Single-domain antibody mutations against a bacterial response regulatory domain

The surface covered by the binder runs along a helical stretch of the target, from E36 to V44, and takes in strand residues M30 and V32 and loop residues E46, N71, L73 and R74. Acidic side chains (E36, D37, E43, E46) lie among hydrophobic ones (L39, V44, L73), with R74 adding a positive charge at one edge. The target is a response regulatory domain-containing protein from Bacteria; such domains typically act as phosphorylation-controlled switches in bacterial signaling.

Target sequence: MARKILIVDDEPSITVPLKFLMEQNRFDVMVVHSGEDALTAIEVFEPDLVLLDVMLPAVDGFQVCQSLRENPLRKNLKIVFLSAMTRDLDIAKGNTLGADAYITKPFSNAEVVRQVKDLLSG

The binder was a nanobody, numbered sequentially along the chain shown. Nothing described here was made or tested in a laboratory: the structures and the effects on binding are all computed.

Starting binder: QVQLQESGGGLVQAGGSLRLSCAASGRTDGIIFLAWFRQTPGKEREFVAAIHWVLDLLLYADSVKGRLTISRGNAKNTVSLQMNVLKPDDTAVYYCAAKITQGGRYKRYWGQGTQVTVSS

The two are predicted to dock like this:
């Protein structure tokens, strides 16, 4: 059974090639474009890993991460930030909220694939 | 322990409309979502639309945005799917689904399905 990746980002220039990249690596992929949609999609799609943008309108990526980590039934869900916020404080906030990795934009395809595969190897 | 009853399927010409309904009964405390999925023969079930029951948030598959509308029904624990401008590609068995937290575990329930057939 293919592992499931949820991509949460409102930029098609990110989501379109990223979806293709994950599908080329044999992942089952769902894409949503807001933090609110992500909260429902996680229940419906039941992903193994979320690639999560921080800068989302209304419910941002930090709030999504916090909500997911407050649910003990989601303790095994892997959360990877993909963010243009590159300051040490932003990266530390992601780590404190319980993200498994933080990848800054712009990113290489190889780095994203490596992080995803490493986190899902079990 | 939870039963889902769909209704409203049928035969309709392209461009027409249908309204599906689903009622959840039994041990319905702890519902996380009610949703619609659909399936054509030989393919896996495809997500259509959901209501997050706790957060009152809607989610739609990209393929149905603007044509299909999910809403709470008038009766307790009911959901409706208004289907407009139907296309032959919308032909499928439509399943109601529920996700429920029971005893600290997730449980998913499915209805029996209702056939929607869209003729050209």
């Amino acid at each position: 059974m293919a592992r499931k990746i949820l991509i949460v980002d409102d930029e098609p220039s990110i989501t379109v090639p990223l979806k293709f990249l994950m599908e080329q690596n044999r992942f089952d992929v769902m894409v949503v474009h807001s933090g609110e949609d992500a909260l429902t999609a996680i229940e419906v799609f039941e992903p193994d890993l979320v690639l999560l943008d921080v800068m989302l309108p209304a419910v941002d990526g930090f709030q999504v991460c916090q909500s997911l980590r407050e649910n003990p039934l989601r303790k095994n869900l892997k959360i990877v930030f993909l963010s243009a916020m590159t300051r040490d404080l932003d990266i530390a906030k992601g780590n404190t909220l319980g993200a498994d990795a933080y990848i800054t934009k712009p990113f290489s395809n190889a780095e994203v694939v490596r992080q995803v595969k490493d986190l899902l190897s079990g | 322990q939870v039963q889902l009853q769909e209704s409203g399927g049928g035969l309709v010409q392209a461009g027409g409309s249908l309204r599906l309904s689903c009622a959840a009964s039994g041990r319905t405390d702890g519902i996380i979502f009610l949703a619609w999925f659909r399936q054509t023969p030989g393919k896996e079930r495809e997500f259509v639309a959901a209501i997050h029951w706790v957060l009152d948030l809607l989610l739609y598959a990209d393929s149905v945005k603007g044509r299909l509308t999910i809403s709470r029904g008038n009766a307790k624990n009911t959901v409706s799917l208004q289907m407009n401008v139907l296309k032959p590609d919308d032909t499928a068995v439509y399943y109601c689904a529920a996700k429920i937290t029971q005893g600290g575990r997730y449980k998913r329930y499915w209805g029996q399905g209702t056939q929607v057939t869209v003729s050209s």

In the starting model, CDR1 residues I32 and F33 met E43, and F33 also reached V44. From CDR2, L55, L57 and L59 lay along the helix, with H52 against T40. CDR3 supplied K99, Y106 and R108, while framework residue F47 touched M30 and V44. Each round below was compared with the best design so far, called the parent.

1. The first round made the mutation R108W in CDR3. R108 had formed a salt bridge with target E46 and hydrogen bonds to the backbone of E43 and V44. With the starting design as the baseline, R108W strongly lowered predicted affinity for the target, and the parent was unchanged. The model did not settle on a reliable placement for W108, so its contacts cannot be described. Losing a positive charge that faced E46 may have contributed.

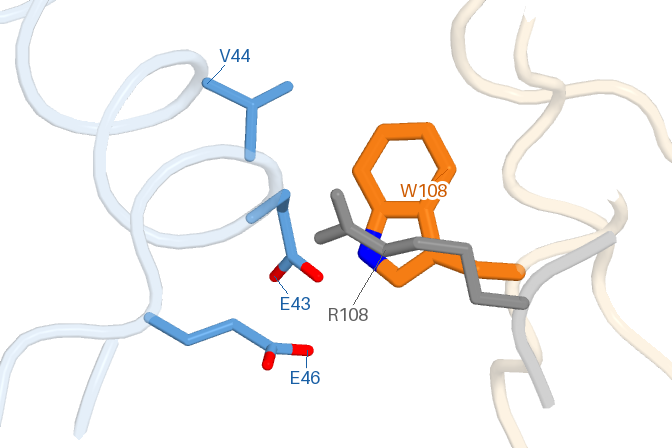
Close-up of R108W with target residues E43, V44 and E46 (old side chain gray, new one orange, target blue). These views use one predicted model apiece and draw its polar contacts as dashes; a bond that most other predictions lack is treated as absent in the text.

2. The next round made F33V in CDR1, where F33 had packed against target residues E43 and V44. With this mutation, binding to the target was predicted to be better, and F33V was carried forward. V33 kept its contact with E43 but no longer reached V44, while binder K99 now also packed against E46. The smaller side chain may have fitted more easily here, although the contacts alone do not show why a reduced footprint should help.

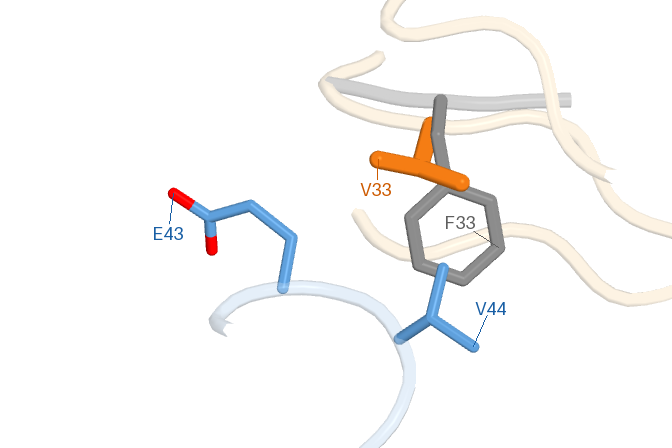
Close-up of F33V with target residues E43 and V44.

3. L58P in CDR2 was combined with R108W, now on the parent carrying V33. L58 had only grazed target D37, and R108 still made its salt bridge to E46 and its hydrogen bonds to the backbone of E43 and V44. L58P/R108W, compared with the parent, was predicted to enhance affinity for the target, and both mutations were kept. W108 packed against V44 and hydrogen-bonded to E46, P58 made slight contact with D37 and T40, and the backbone of L57 gained a hydrogen bond to T40. The aromatic ring probably suited the hydrophobic V44. Both V33 and P58 were absent when R108W was tried before, so the cause of the different result cannot be isolated.

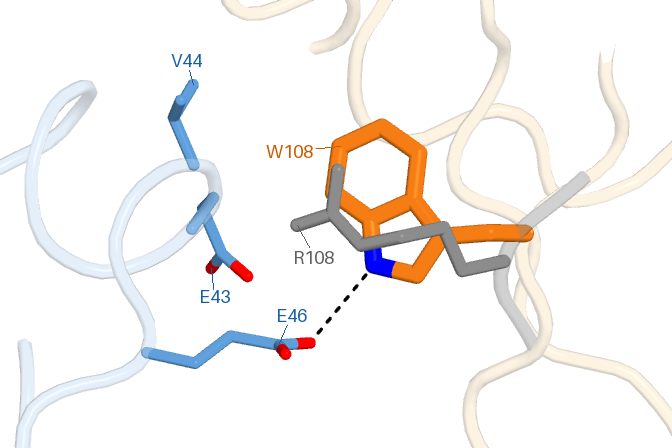
Close-up of R108W with target residues E43, V44 and E46.

4. This round combined P58K, K99Y and G104D. P58 grazed D37 and T40, and G104 grazed L73. K99 was far more engaged, with salt bridges to E43 and E46 and a hydrogen bond to the backbone of E43, despite lying near the like-charged R74. Applied to this binder, P58K/K99Y/G104D was predicted to be severely detrimental to binding the target, so the parent stood. Y99 packed against E43 and E46 and hydrogen-bonded to E46 and R74, but the hydrogen bonds from the L57 backbone to T40 and from W108 to E46 disappeared. Removing the lysine charge opposite two glutamates is a plausible contributor, though the three changes were not separated.

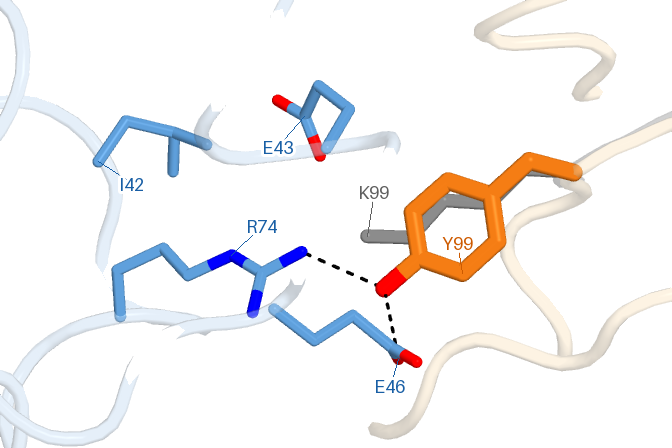
Close-up of K99Y with target residues I42, E43, E46 and R74.

5. L59T was made alone in CDR2, where L59 had packed against target residues D37, T40 and A41. The predicted binding verdict for L59T in the binder was markedly worsened, and the mutation was dropped. T59 still touched T40 and A41 but lost D37. Threonine is smaller and more polar than leucine, so it probably filled this part of the interface less well.

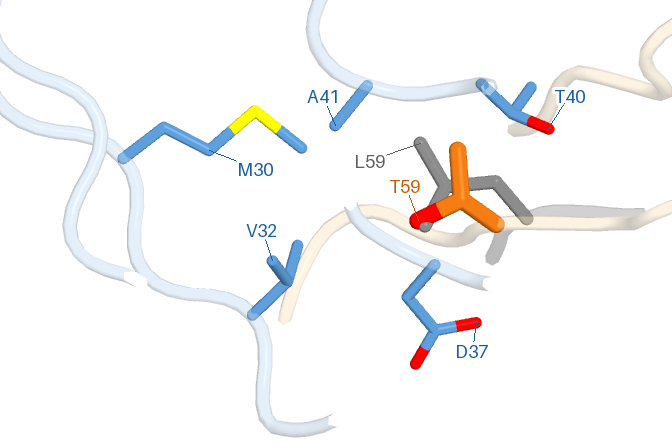
Close-up of L59T with target residues M30, V32, D37, T40 and A41.

6. L57N was also made alone. L57 had packed against E36 and L39, and its backbone had hydrogen-bonded to T40. For the L57N variant, the predicted binding affinity held about steady, and the parent was retained. N57 packed against E36 and hydrogen-bonded to the E36 backbone, D37 and T40, but gave up L39. New polar contacts may have offset the lost hydrophobic one.

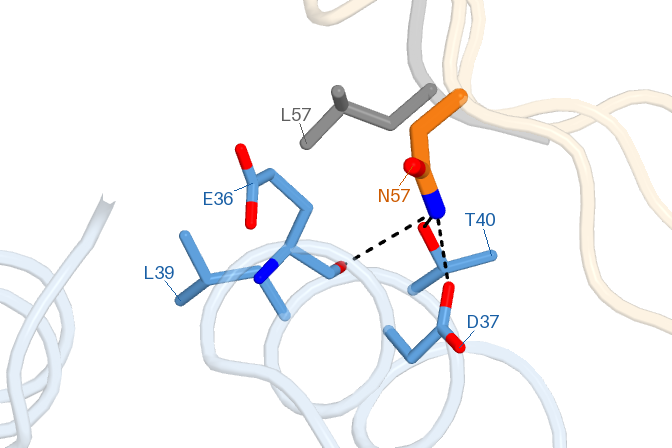
Close-up of L57N with target residues E36, D37, L39 and T40.

7. L57N returned together with I31L in CDR1 and Y106F in CDR3. I31 had no steady target contact, L57 had the contacts just described, and Y106 packed against L73 and hydrogen-bonded to N71. With the parent as the baseline, I31L/L57N/Y106F raised predicted affinity for the target, and all three mutations were carried forward. N57 formed the same polar contacts as before. F106 lost the hydrogen bond to N71 but packed against both L73 and R74, whereas L31 still had no steady contact. Since L57N alone had made little difference, the gain probably depended on I31L, Y106F or the combination.

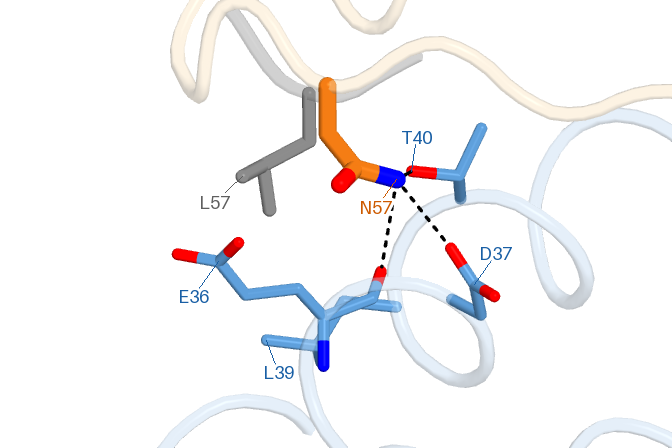
Close-up of L57N with target residues E36, D37, L39 and T40.

8. I32T and T101I were tried together. I32 packed against E43, and T101 only brushed L73. With I32T/T101I in place, binding to the target was predicted to be poorer, and the parent remained. T32 still packed against E43, while I101 had no steady target contact. The smaller, more polar threonine may have weakened the packing at position 32, but the contacts shifted too little to settle the matter.

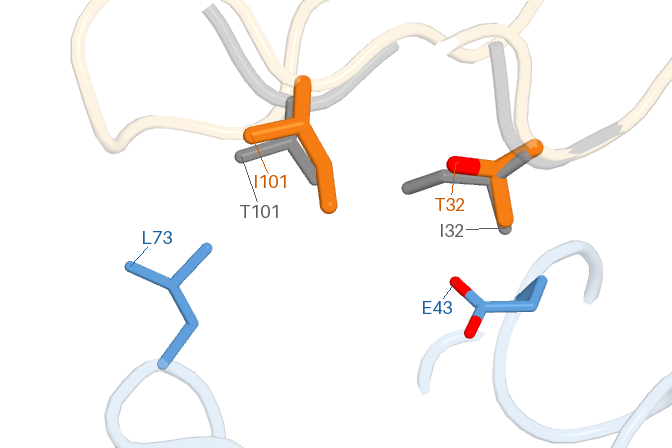
Close-up of I32T and T101I with target residues E43 and L73.

9. K99H and F106L changed two CDR3 contacts. K99 made its salt bridges to E43 and E46, and F106 packed against L73 and R74. K99H/F106L, compared with the parent, was predicted to reduce affinity for the target, and neither mutation was kept. H99 retained the hydrogen bond to the E43 backbone and packed against both glutamates, but no salt bridge remained; L106 kept L73 and lost R74. Weaker charge pairing and the loss of an aromatic ring could each have contributed.

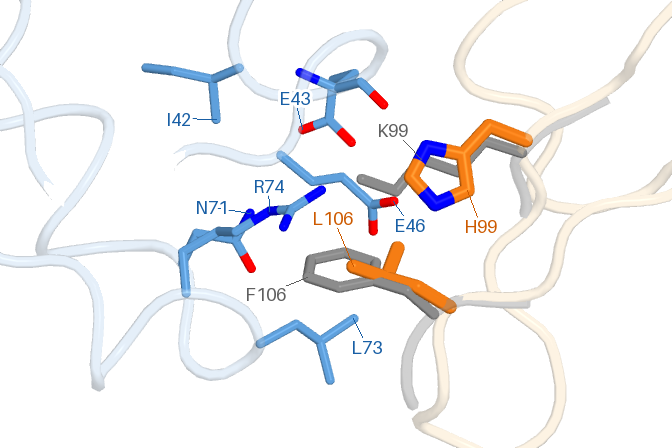
Close-up of K99H and F106L with target residues I42, E43, E46, N71, L73 and R74.

10. N57G, L59I and F106Y were combined. N57 held its hydrogen bonds to the E36 backbone, D37 and T40; L59 packed against D37, T40 and A41; F106 packed against L73 and R74. Applied to this binder, N57G/L59I/F106Y was predicted to be strongly detrimental to binding the target, and the parent stood. G57 merely grazed T40, I59 kept the leucine's contacts, and Y106 added a hydrogen bond to N71. New contacts elsewhere, including a salt bridge from binder D62 to target K19, did not compensate. Glycine's lack of a side chain to replace the asparagine contacts is one likely factor.

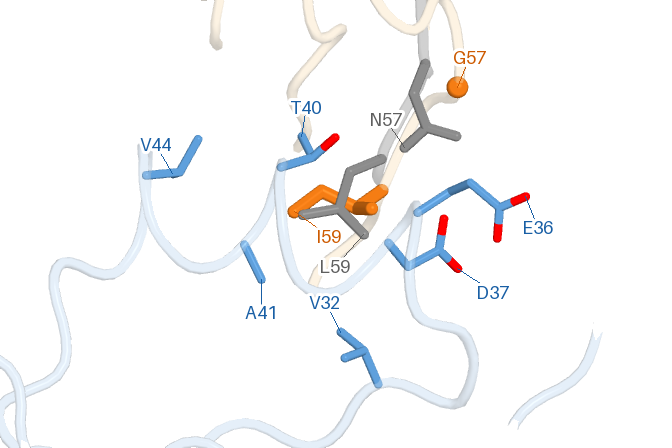
Close-up of L59I and N57G with target residues V32, E36, D37, T40, A41 and V44.

11. L55I was paired with L59G. L55 packed against L39, and L59 against D37, T40 and A41. The predicted binding verdict for L55I/L59G in the binder was worsened, and the parent was unchanged. I55 still met L39, but G59 barely reached T40. H52 gained packing against L39, and the N57 backbone a hydrogen bond to T40. The missing side chain at position 59 probably left a hydrophobic contact unfilled.

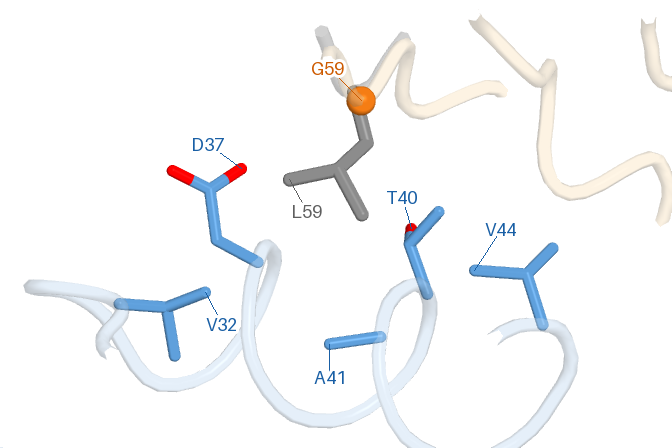
Close-up of L59G with target residues V32, D37, T40, A41 and V44.

12. L34M altered a CDR1 residue that had no steady contact with the target. For the L34M variant, the predicted binding affinity held about steady, and L34 was retained. M34 made no steady contact either. Both side chains are hydrophobic and similar in size, which may explain the small effect.

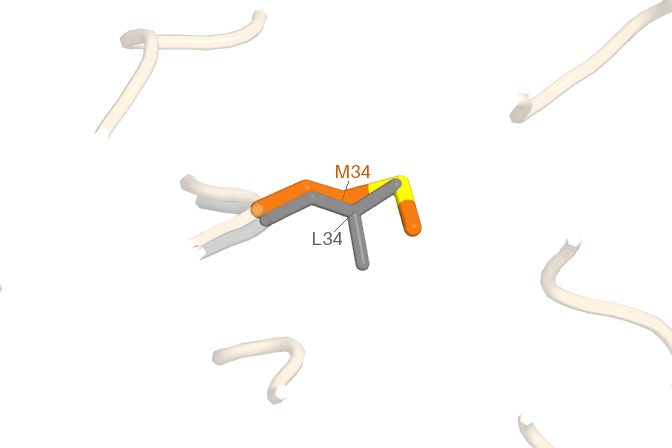
Close-up of L34M, with no target residue close enough to be drawn.

13. T101Q was made alone, at a CDR3 position where T101 barely met L73. With the parent as the baseline, T101Q kept predicted affinity for the target about level, and it was not adopted. Q101 packed against L73 and hydrogen-bonded to N71. The longer polar side chain evidently reached more of the target in the model, but the added contacts brought no clear predicted gain.

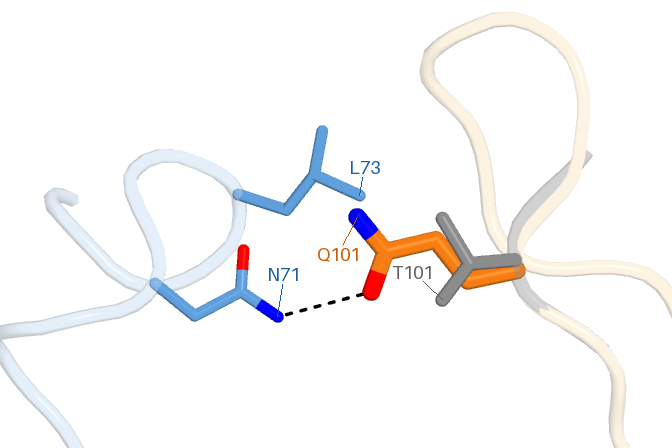
Close-up of T101Q with target residues N71 and L73.

14. A50L and L55E were made together in CDR2. A50 lightly touched V44, and L55 packed against L39. With A50L/L55E, binding to the target was predicted to be much poorer, and the parent stayed. Neither new side chain could be placed reliably. Putting a negative charge where leucine had met a hydrophobic residue, close to E36, was probably unfavorable, though A50L may also have played a part.

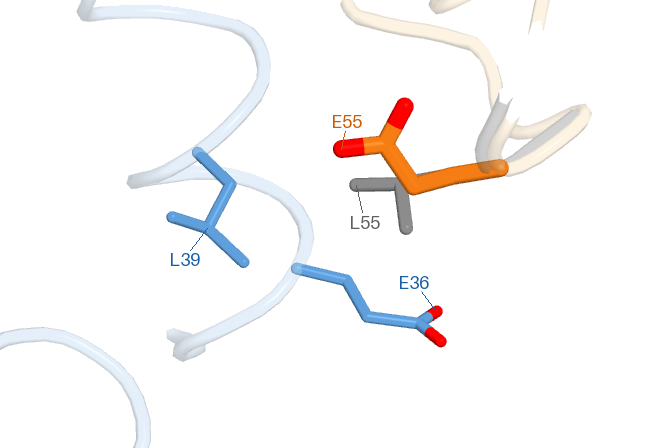
Close-up of L55E with target residues E36 and L39, the variant laid onto the earlier design's pose.

15. I32T, L59N and F106D were combined. I32 packed against E43, L59 against D37, T40 and A41, and F106 against L73 and R74. I32T/L59N/F106D, compared with the parent, was predicted to reduce affinity for the target sharply, and the parent was kept. The model gave no dependable positions for the new side chains. Replacing three hydrophobic residues with polar or charged ones probably weakened the packing, but their separate effects are unknown.

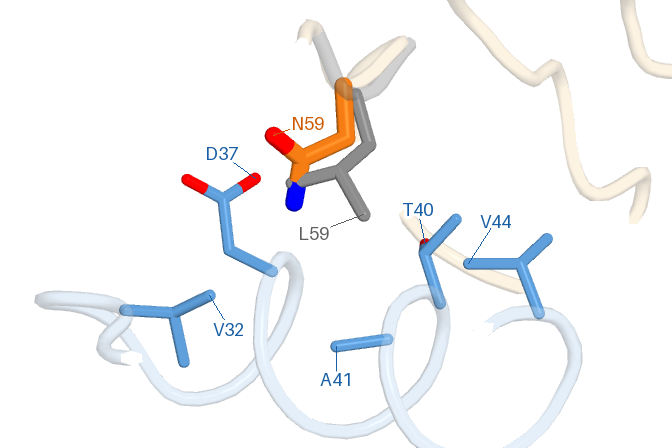
Close-up of L59N with target residues V32, D37, T40, A41 and V44, the variant laid onto the earlier design's pose.

The best design overall was therefore the one from round 7, carrying I31L, F33V, L57N, L58P, Y106F and R108W. Its predicted binding was far better than that of the starting binder.

Final binder: QVQLQESGGGLVQAGGSLRLSCAASGRTDGLIVLAWFRQTPGKEREFVAAIHWVLDNPLYADSVKGRLTISRGNAKNTVSLQMNVLKPDDTAVYYCAAKITQGGRFKWYWGQGTQVTVSS

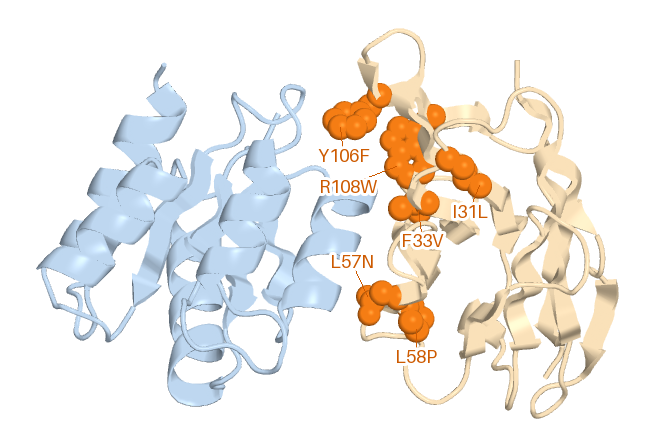
The whole final complex, target pale blue and binder pale orange, with the side chains that differ from the start as orange spheres.

Taken together, the predictions favor a binder that sets hydrophobic side chains along the target's helix and a positive charge opposite its glutamates. Leucine at position 59 has the clearest support: L59T alone was much worse, and combinations containing isoleucine, glycine or asparagine there also lost ground. Leucine at 55 suited L39, and a negative charge there is best avoided, though that change was tested only alongside another. At 57, asparagine and leucine were comparable when exchanged alone, so either polar or hydrophobic contacts may serve; glycine appeared only in a failed combination.

In CDR3, K99 is best kept for E43 and E46, since tyrosine and histidine both accompanied losses, although never in isolation. Phenylalanine at 106 suited L73 and R74; leucine, tyrosine and aspartate there all appeared in weaker combinations. Tryptophan at 108 was favorable only after other changes, so its value depends on context. In CDR1, valine at 33 was favored over phenylalanine, and isoleucine at 32 is the safer choice, as threonine twice accompanied a loss. Positions 34 and 101 tolerated the single changes tried, so extra contacts at the edge near N71 should not be assumed to strengthen binding.